The target was a Cupin 2 domain-containing protein from Alteromonadales: MKVNNLFNPLPTLGDDEHFQTLLKNENVHIERIVSLGHSTADGQWYDQVQDEWVVLLTGAATLAFAEGKTVDMKAGDHIHLPAGCKHKVASTTEKEHSVWLAVHFPPST

The starting binder was a nanobody (VHH): QVQLQESGGGLVQPGGSLRLSCAASGSVSSIVRMGWYRQPPGKQREWVATIWNDGDAFYADSVKGRFAISRDNAKNTVYLQMNDLKPEDTAVYYCNARYGGLESWGQGTQVTVSS

The site spanned target strand residues F19, T21, K24, N25, H29, E31 and H104, and loop residues E26, T40 and Q44 to Q50. Numbering is sequential along each chain, not an antibody scheme. The binder's CDR2 gathered around target K24, its CDR3 reached target E31 and Y46, and its framework met target E26 and V49. All structures and binding outcomes here were computed predictions, not measurements. Each mutant was built from and compared with the working design, the best one so far.

## Mutant 1: F58H

F58H was a large predicted setback. In CDR2, F58 had rested against target K24, N25 and E26, and the mutant could not be placed reliably. Histidine may have been too small or polar to substitute.

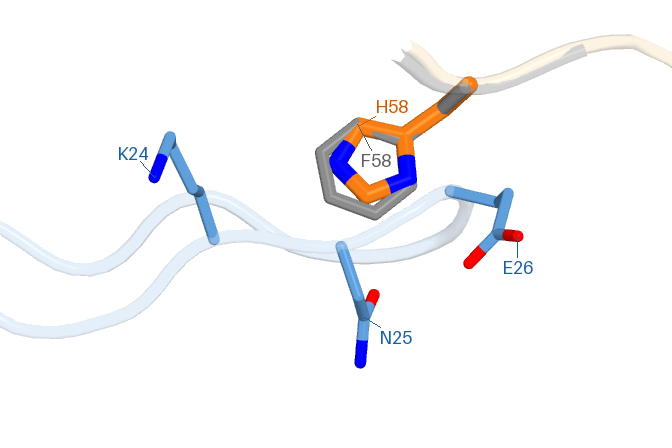
F58H, with the old side chain in gray, the new in orange, and target K24, N25 and E26 in blue. The close-ups each come from a single predicted structure, whose polar contacts are dashed; some don't hold up in repeat predictions, and the text doesn't count them.

## Mutant 2: R98K and E103G

The R98K/E103G mutant was dropped for weaker predicted binding. In CDR3, R98 had formed a salt bridge with target E31, while E103 grazed target D47, Q48 and V49. The new contacts were uncertain, and neither replacement could be blamed alone.

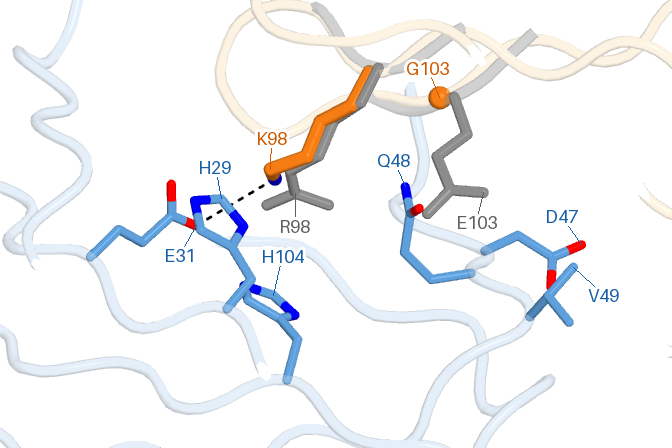
R98K and E103G near target E31, D47, Q48 and V49.

## Mutant 3: G100D

With G100D, predicted binding deteriorated. G100 in CDR3 had lightly touched target F19 and Y46. No dependable complex emerged, but a charge may be unwelcome beside those aromatic rings.

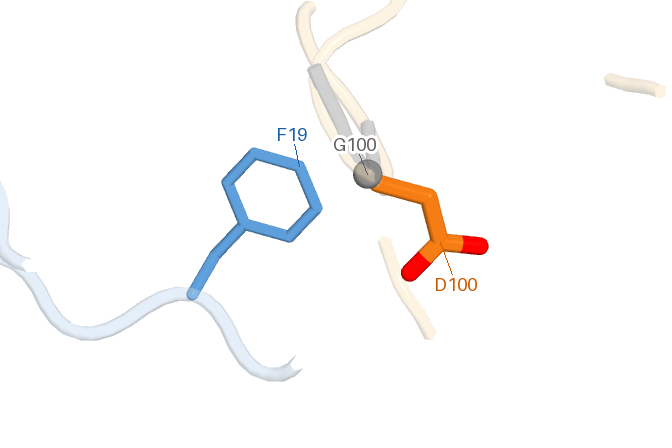
G100D beside target F19.

## Mutant 4: D56W and F58R

D56W with F58R was a major predicted setback, leaving the binder's position unresolved. The pair removed a CDR2 salt bridge to target K24 and put a positive charge near that lysine, either of which could have hurt.

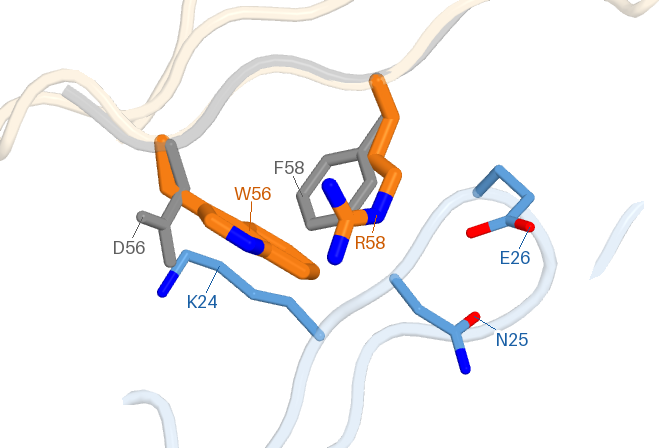
D56W and F58R laid onto the earlier pose, with target K24, N25 and E26.

## Mutant 5: F58N and G101F

The F58N/G101F mutant was discarded, with far weaker predicted binding and no trustworthy placement. It lost the ring that covered target K24 to E26, and added bulk in CDR3 where G101 had skimmed target F19, Y46 and Q48.

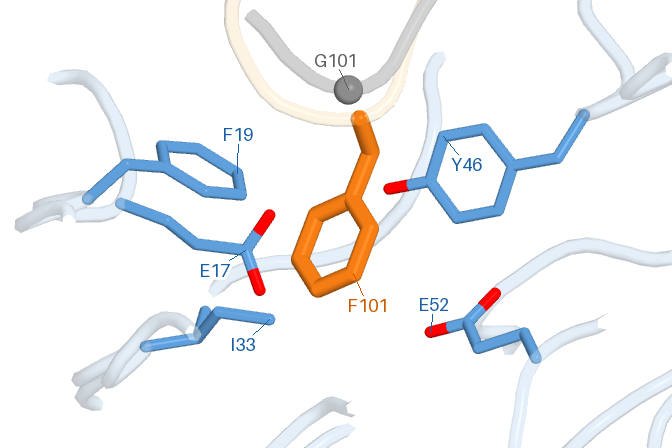
G101F among target E17, F19, I33, Y46 and E52.

## Mutant 6: D54S

With D54S, predicted binding fell sharply. D54 in CDR2 had formed a salt bridge with target K24, which neutral serine cannot do. Although the mutant's contacts were unresolved, this single replacement suggested that the charge pair mattered.

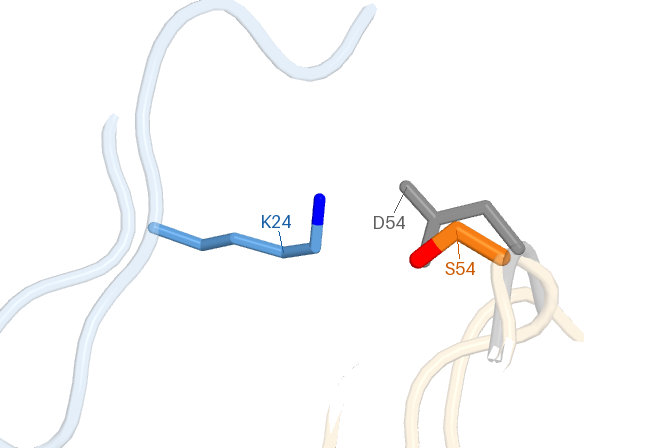
D54S beside target K24.

## Mutant 7: L102F

L102F was a predicted improvement and entered the working design. In CDR3, L102 had leaned on target Y46, whereas F102 also reached target T40, Q44 and W45. The broad, flat ring probably covered this loop more fully.

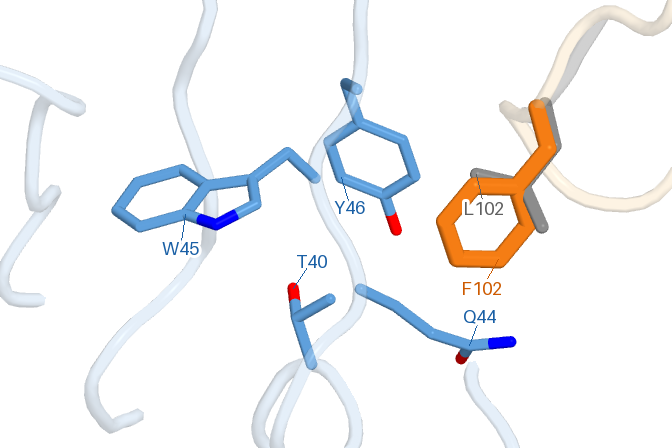
L102F with target T40, Q44, W45 and Y46.

## Mutant 8: W52F and N53D

The W52F/N53D mutant was a keeper, predicted to bind better, and both CDR2 replacements were carried forward. F52 retained tryptophan's contacts with target K24 and H29, while position 53 had no stable contact before or after. Elsewhere, binder E103 gained a hydrogen bond to the backbone of target V49. The smaller ring or the added negative charge could have helped, but their effects were not separated.

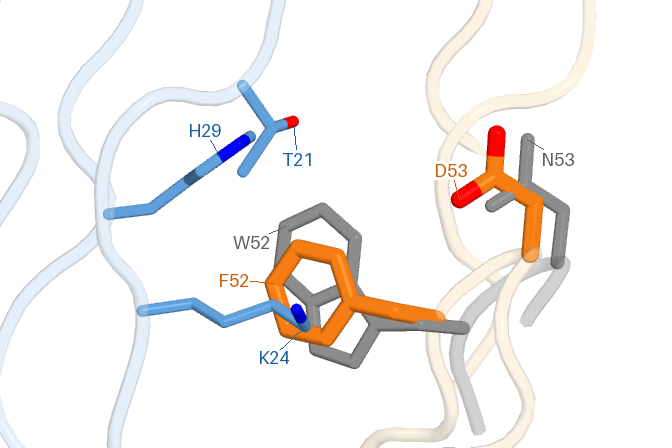
W52F and N53D with target T21, K24 and H29.

## Mutant 9: V32H and D54I

With V32H and D54I, predicted binding deteriorated badly, and no clear arrangement emerged. V32 in CDR1 had only brushed target T21 and H29. Losing the salt bridge from D54 to target K24 may have been enough, given the D54S result.

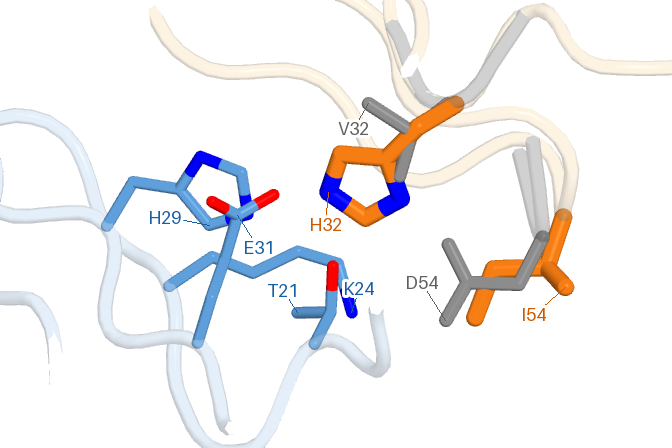
V32H and D54I laid onto the earlier pose, with target T21, K24 and H29.

## Mutant 10: V32H and F102H

V32H with F102H was a large predicted setback. Polar histidines replaced both the valine near target H29 and the ring lying against target Q44, W45 and Y46. Without a reliable complex, the loss could not be traced to either.

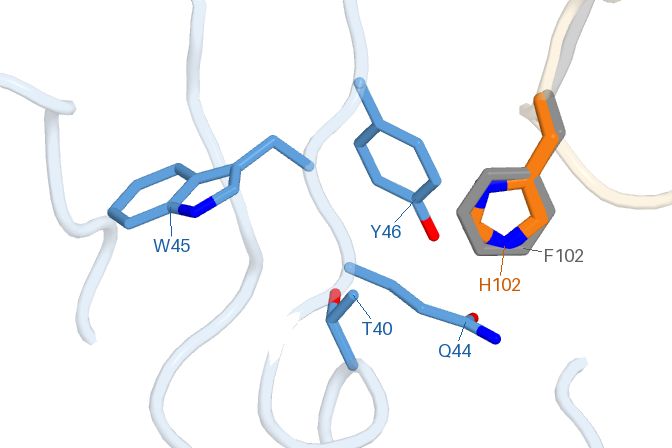
F102H with target T40, Q44, W45 and Y46.

## Mutant 11: R98K and F102L

The R98K/F102L mutant showed no clear predicted gain or loss and was not adopted. K98 kept the salt bridge to target E31, trading arginine's hydrogen bonds to target Q48 and H104 for contact with target H29. L102 held target Y46 but lost Q44 and W45. Opposing effects may have cancelled.

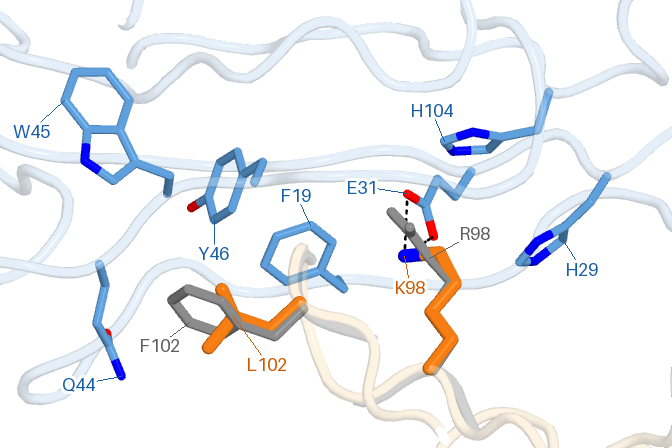
R98K and F102L with target H29, E31, Y46 and H104.

## Mutant 12: F52Y and F102S

With F52Y and F102S, predicted binding dropped steeply. Y52 still met target K24 and H29, but S102 scarcely reached target Y46, and binder E103 no longer rested against target V49. The contacts pointed toward the small serine, though tyrosine's hydroxyl could also have cost something.

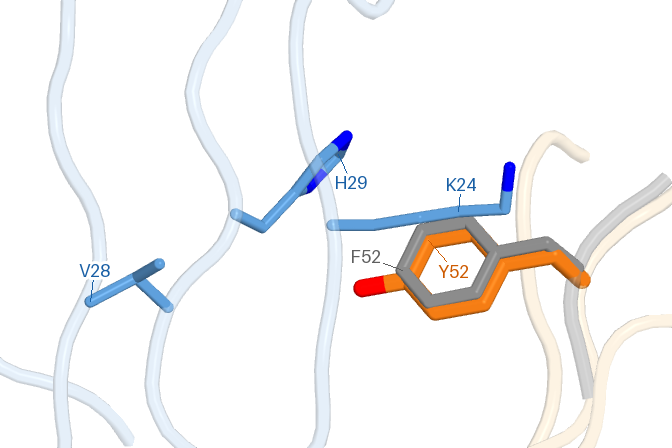
F52Y with target K24, V28 and H29.

## Mutant 13: F102L

F102L alone was a predicted setback. The reversion gave up target Q44 and W45, leaving only Y46. Because the same replacement had been about neutral alongside R98K, lysine had probably compensated there.

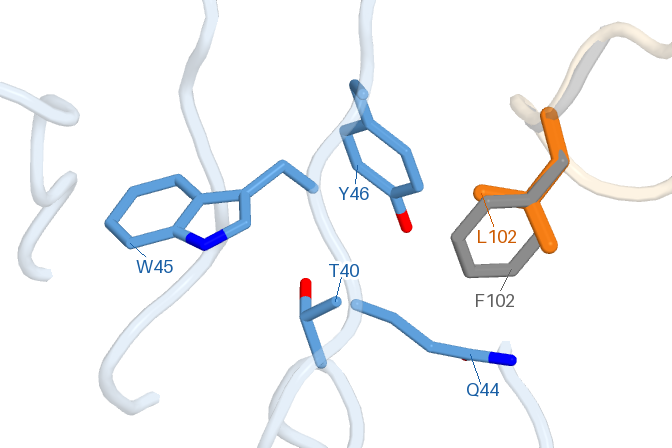
F102L with target T40, Q44, W45 and Y46.

## Mutant 14: F52Q

The F52Q mutant was dropped for much weaker predicted binding. Its placement was uncertain, but flexible, polar glutamine presumably could not reproduce the flat face that F52 had offered target K24 and H29.

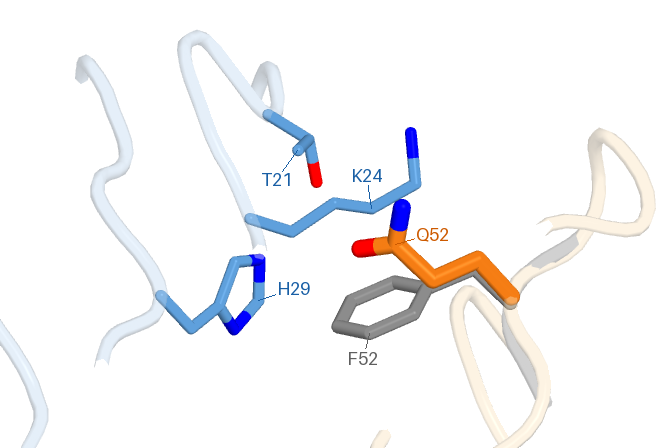
F52Q laid onto the earlier pose, with target T21, K24 and H29.

## Mutant 15: F58Y and E103N

With F58Y and E103N, predicted binding worsened greatly. F58 had lain along target K24 to E26, while E103 touched target Q48 and hydrogen-bonded to the V49 backbone. The new contacts were too uncertain to explain why such modest replacements cost so much.

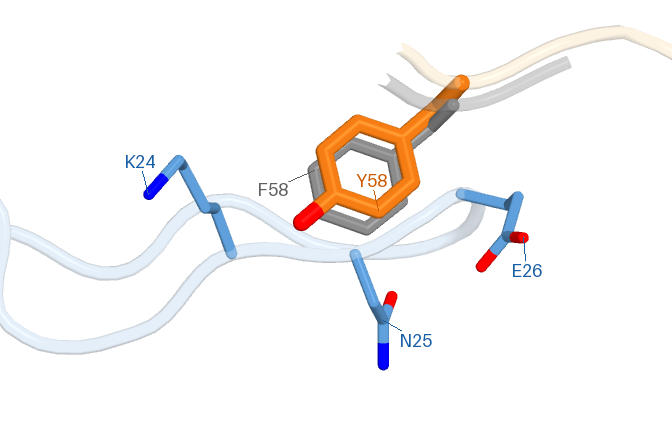
F58Y with target K24, N25 and E26.

## Mutant 16: F58L and E103R

F58L with E103R was a severe predicted setback, with no settled binding position. Leucine kept the hydrophobic character beside target K24 to E26 but lacked the ring, and arginine reversed the charge beside target Q48 and V49. Either could have been responsible.

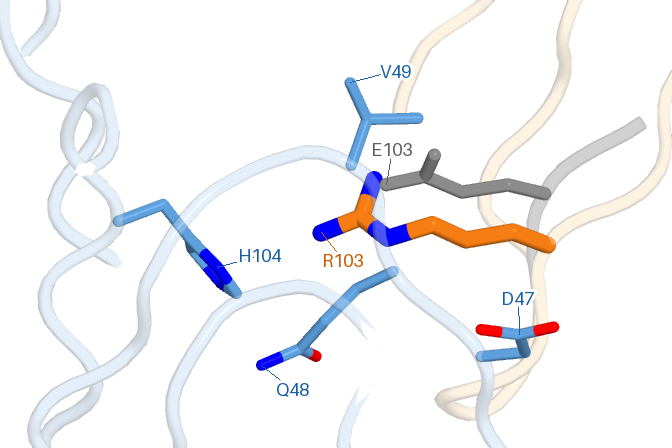
E103R with target D47, Q48, V49 and H104.

## Mutant 17: F58A and G101I

The F58A/G101I mutant was set aside, with far poorer predicted binding. Alanine removed most of the side chain facing target K24 to E26, and branched isoleucine may have crowded target F19 and Y46. The modelled complex was too doubtful to confirm either explanation.

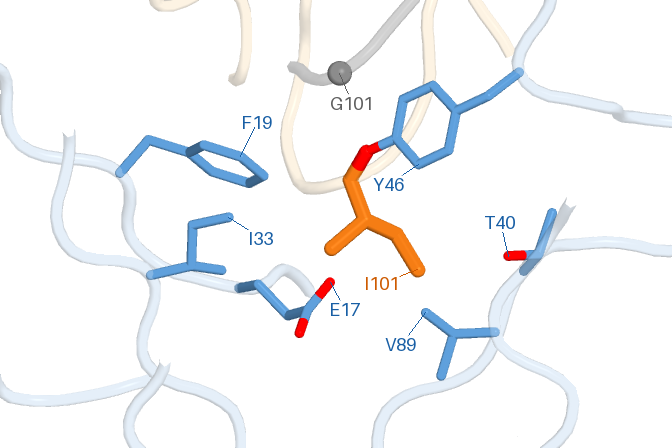
G101I among target F19, I33, T40 and Y46.

## Mutant 18: R98K and G101A

With R98K and G101A, predicted binding improved, and both joined the working design. K98 gave up arginine's hydrogen bonds but kept the salt bridge to target E31 and lay against target H29 and H104. A101 settled onto target F19 and Y46, which glycine had only grazed, and binder V32 closed in on target H29. A methyl group plausibly filled a small gap, although G101A was never tested alone.

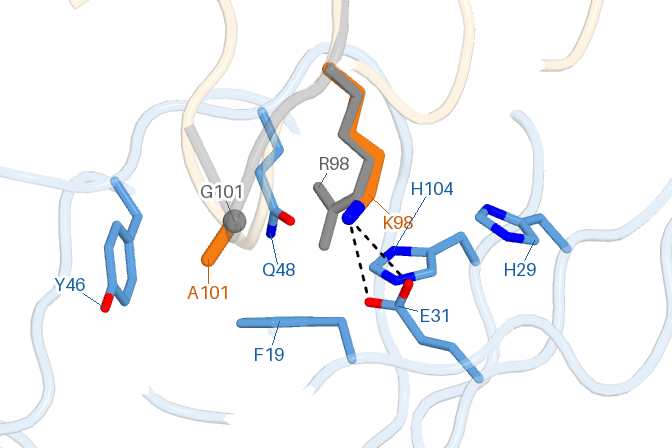
R98K and G101A with target F19, H29, E31, Y46 and H104.

## Mutant 19: F52M

F52M was a large predicted setback and gave no convincing complex. Methionine is hydrophobic but flexible, so this result, together with F52Q, suggested that target K24 and H29 favored an aromatic partner.

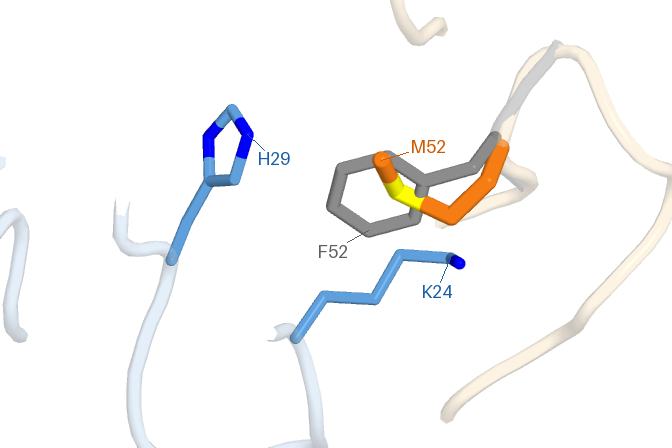
F52M laid onto the earlier pose, with target K24 and H29.

## The final design and what the target favored

The best design was mutant 18, which carried W52F, N53D, R98K, G101A and L102F. Its interface was modelled with confidence, and it was predicted to bind far better than the start.

Its sequence was: QVQLQESGGGLVQPGGSLRLSCAASGSVSSIVRMGWYRQPPGKQREWVATIFDDGDAFYADSVKGRFAISRDNAKNTVYLQMNDLKPEDTAVYYCNAKYGAFESWGQGTQVTVSS

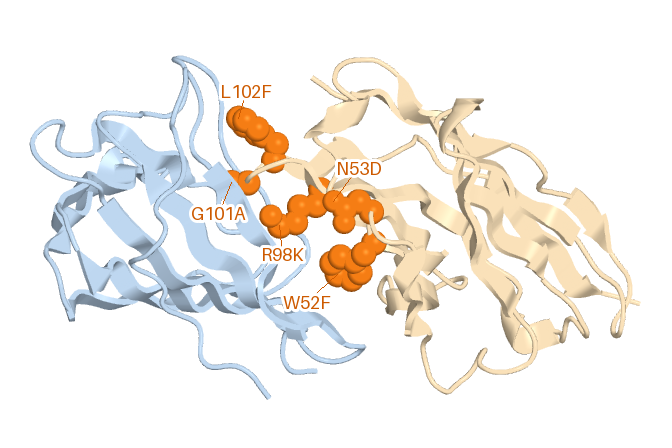
The final complex, with the target in pale blue, the binder in pale orange and the changed side chains as orange spheres.

Around target K24, the predictions favored acidic side chains at binder positions 54 and 56, flanked by phenylalanines at 52 and 58. In CDR3, they favored a positive charge at 98 for target E31, probably best as lysine, a small alanine at 101 against target F19 and Y46, and phenylalanine at 102 across target Q44 to Y46. Binder E103, Y37 and W105 held target V49, and binder W47 met target E26, though the framework residues were never varied.

Single replacements argued against removing the charge at binder position 54 or the rings at 52 and 102, and against aspartate at 100. Every mutant that replaced F58 or E103, or put bulk at 101, was also predicted to bind worse, although among these only F58H was tested alone.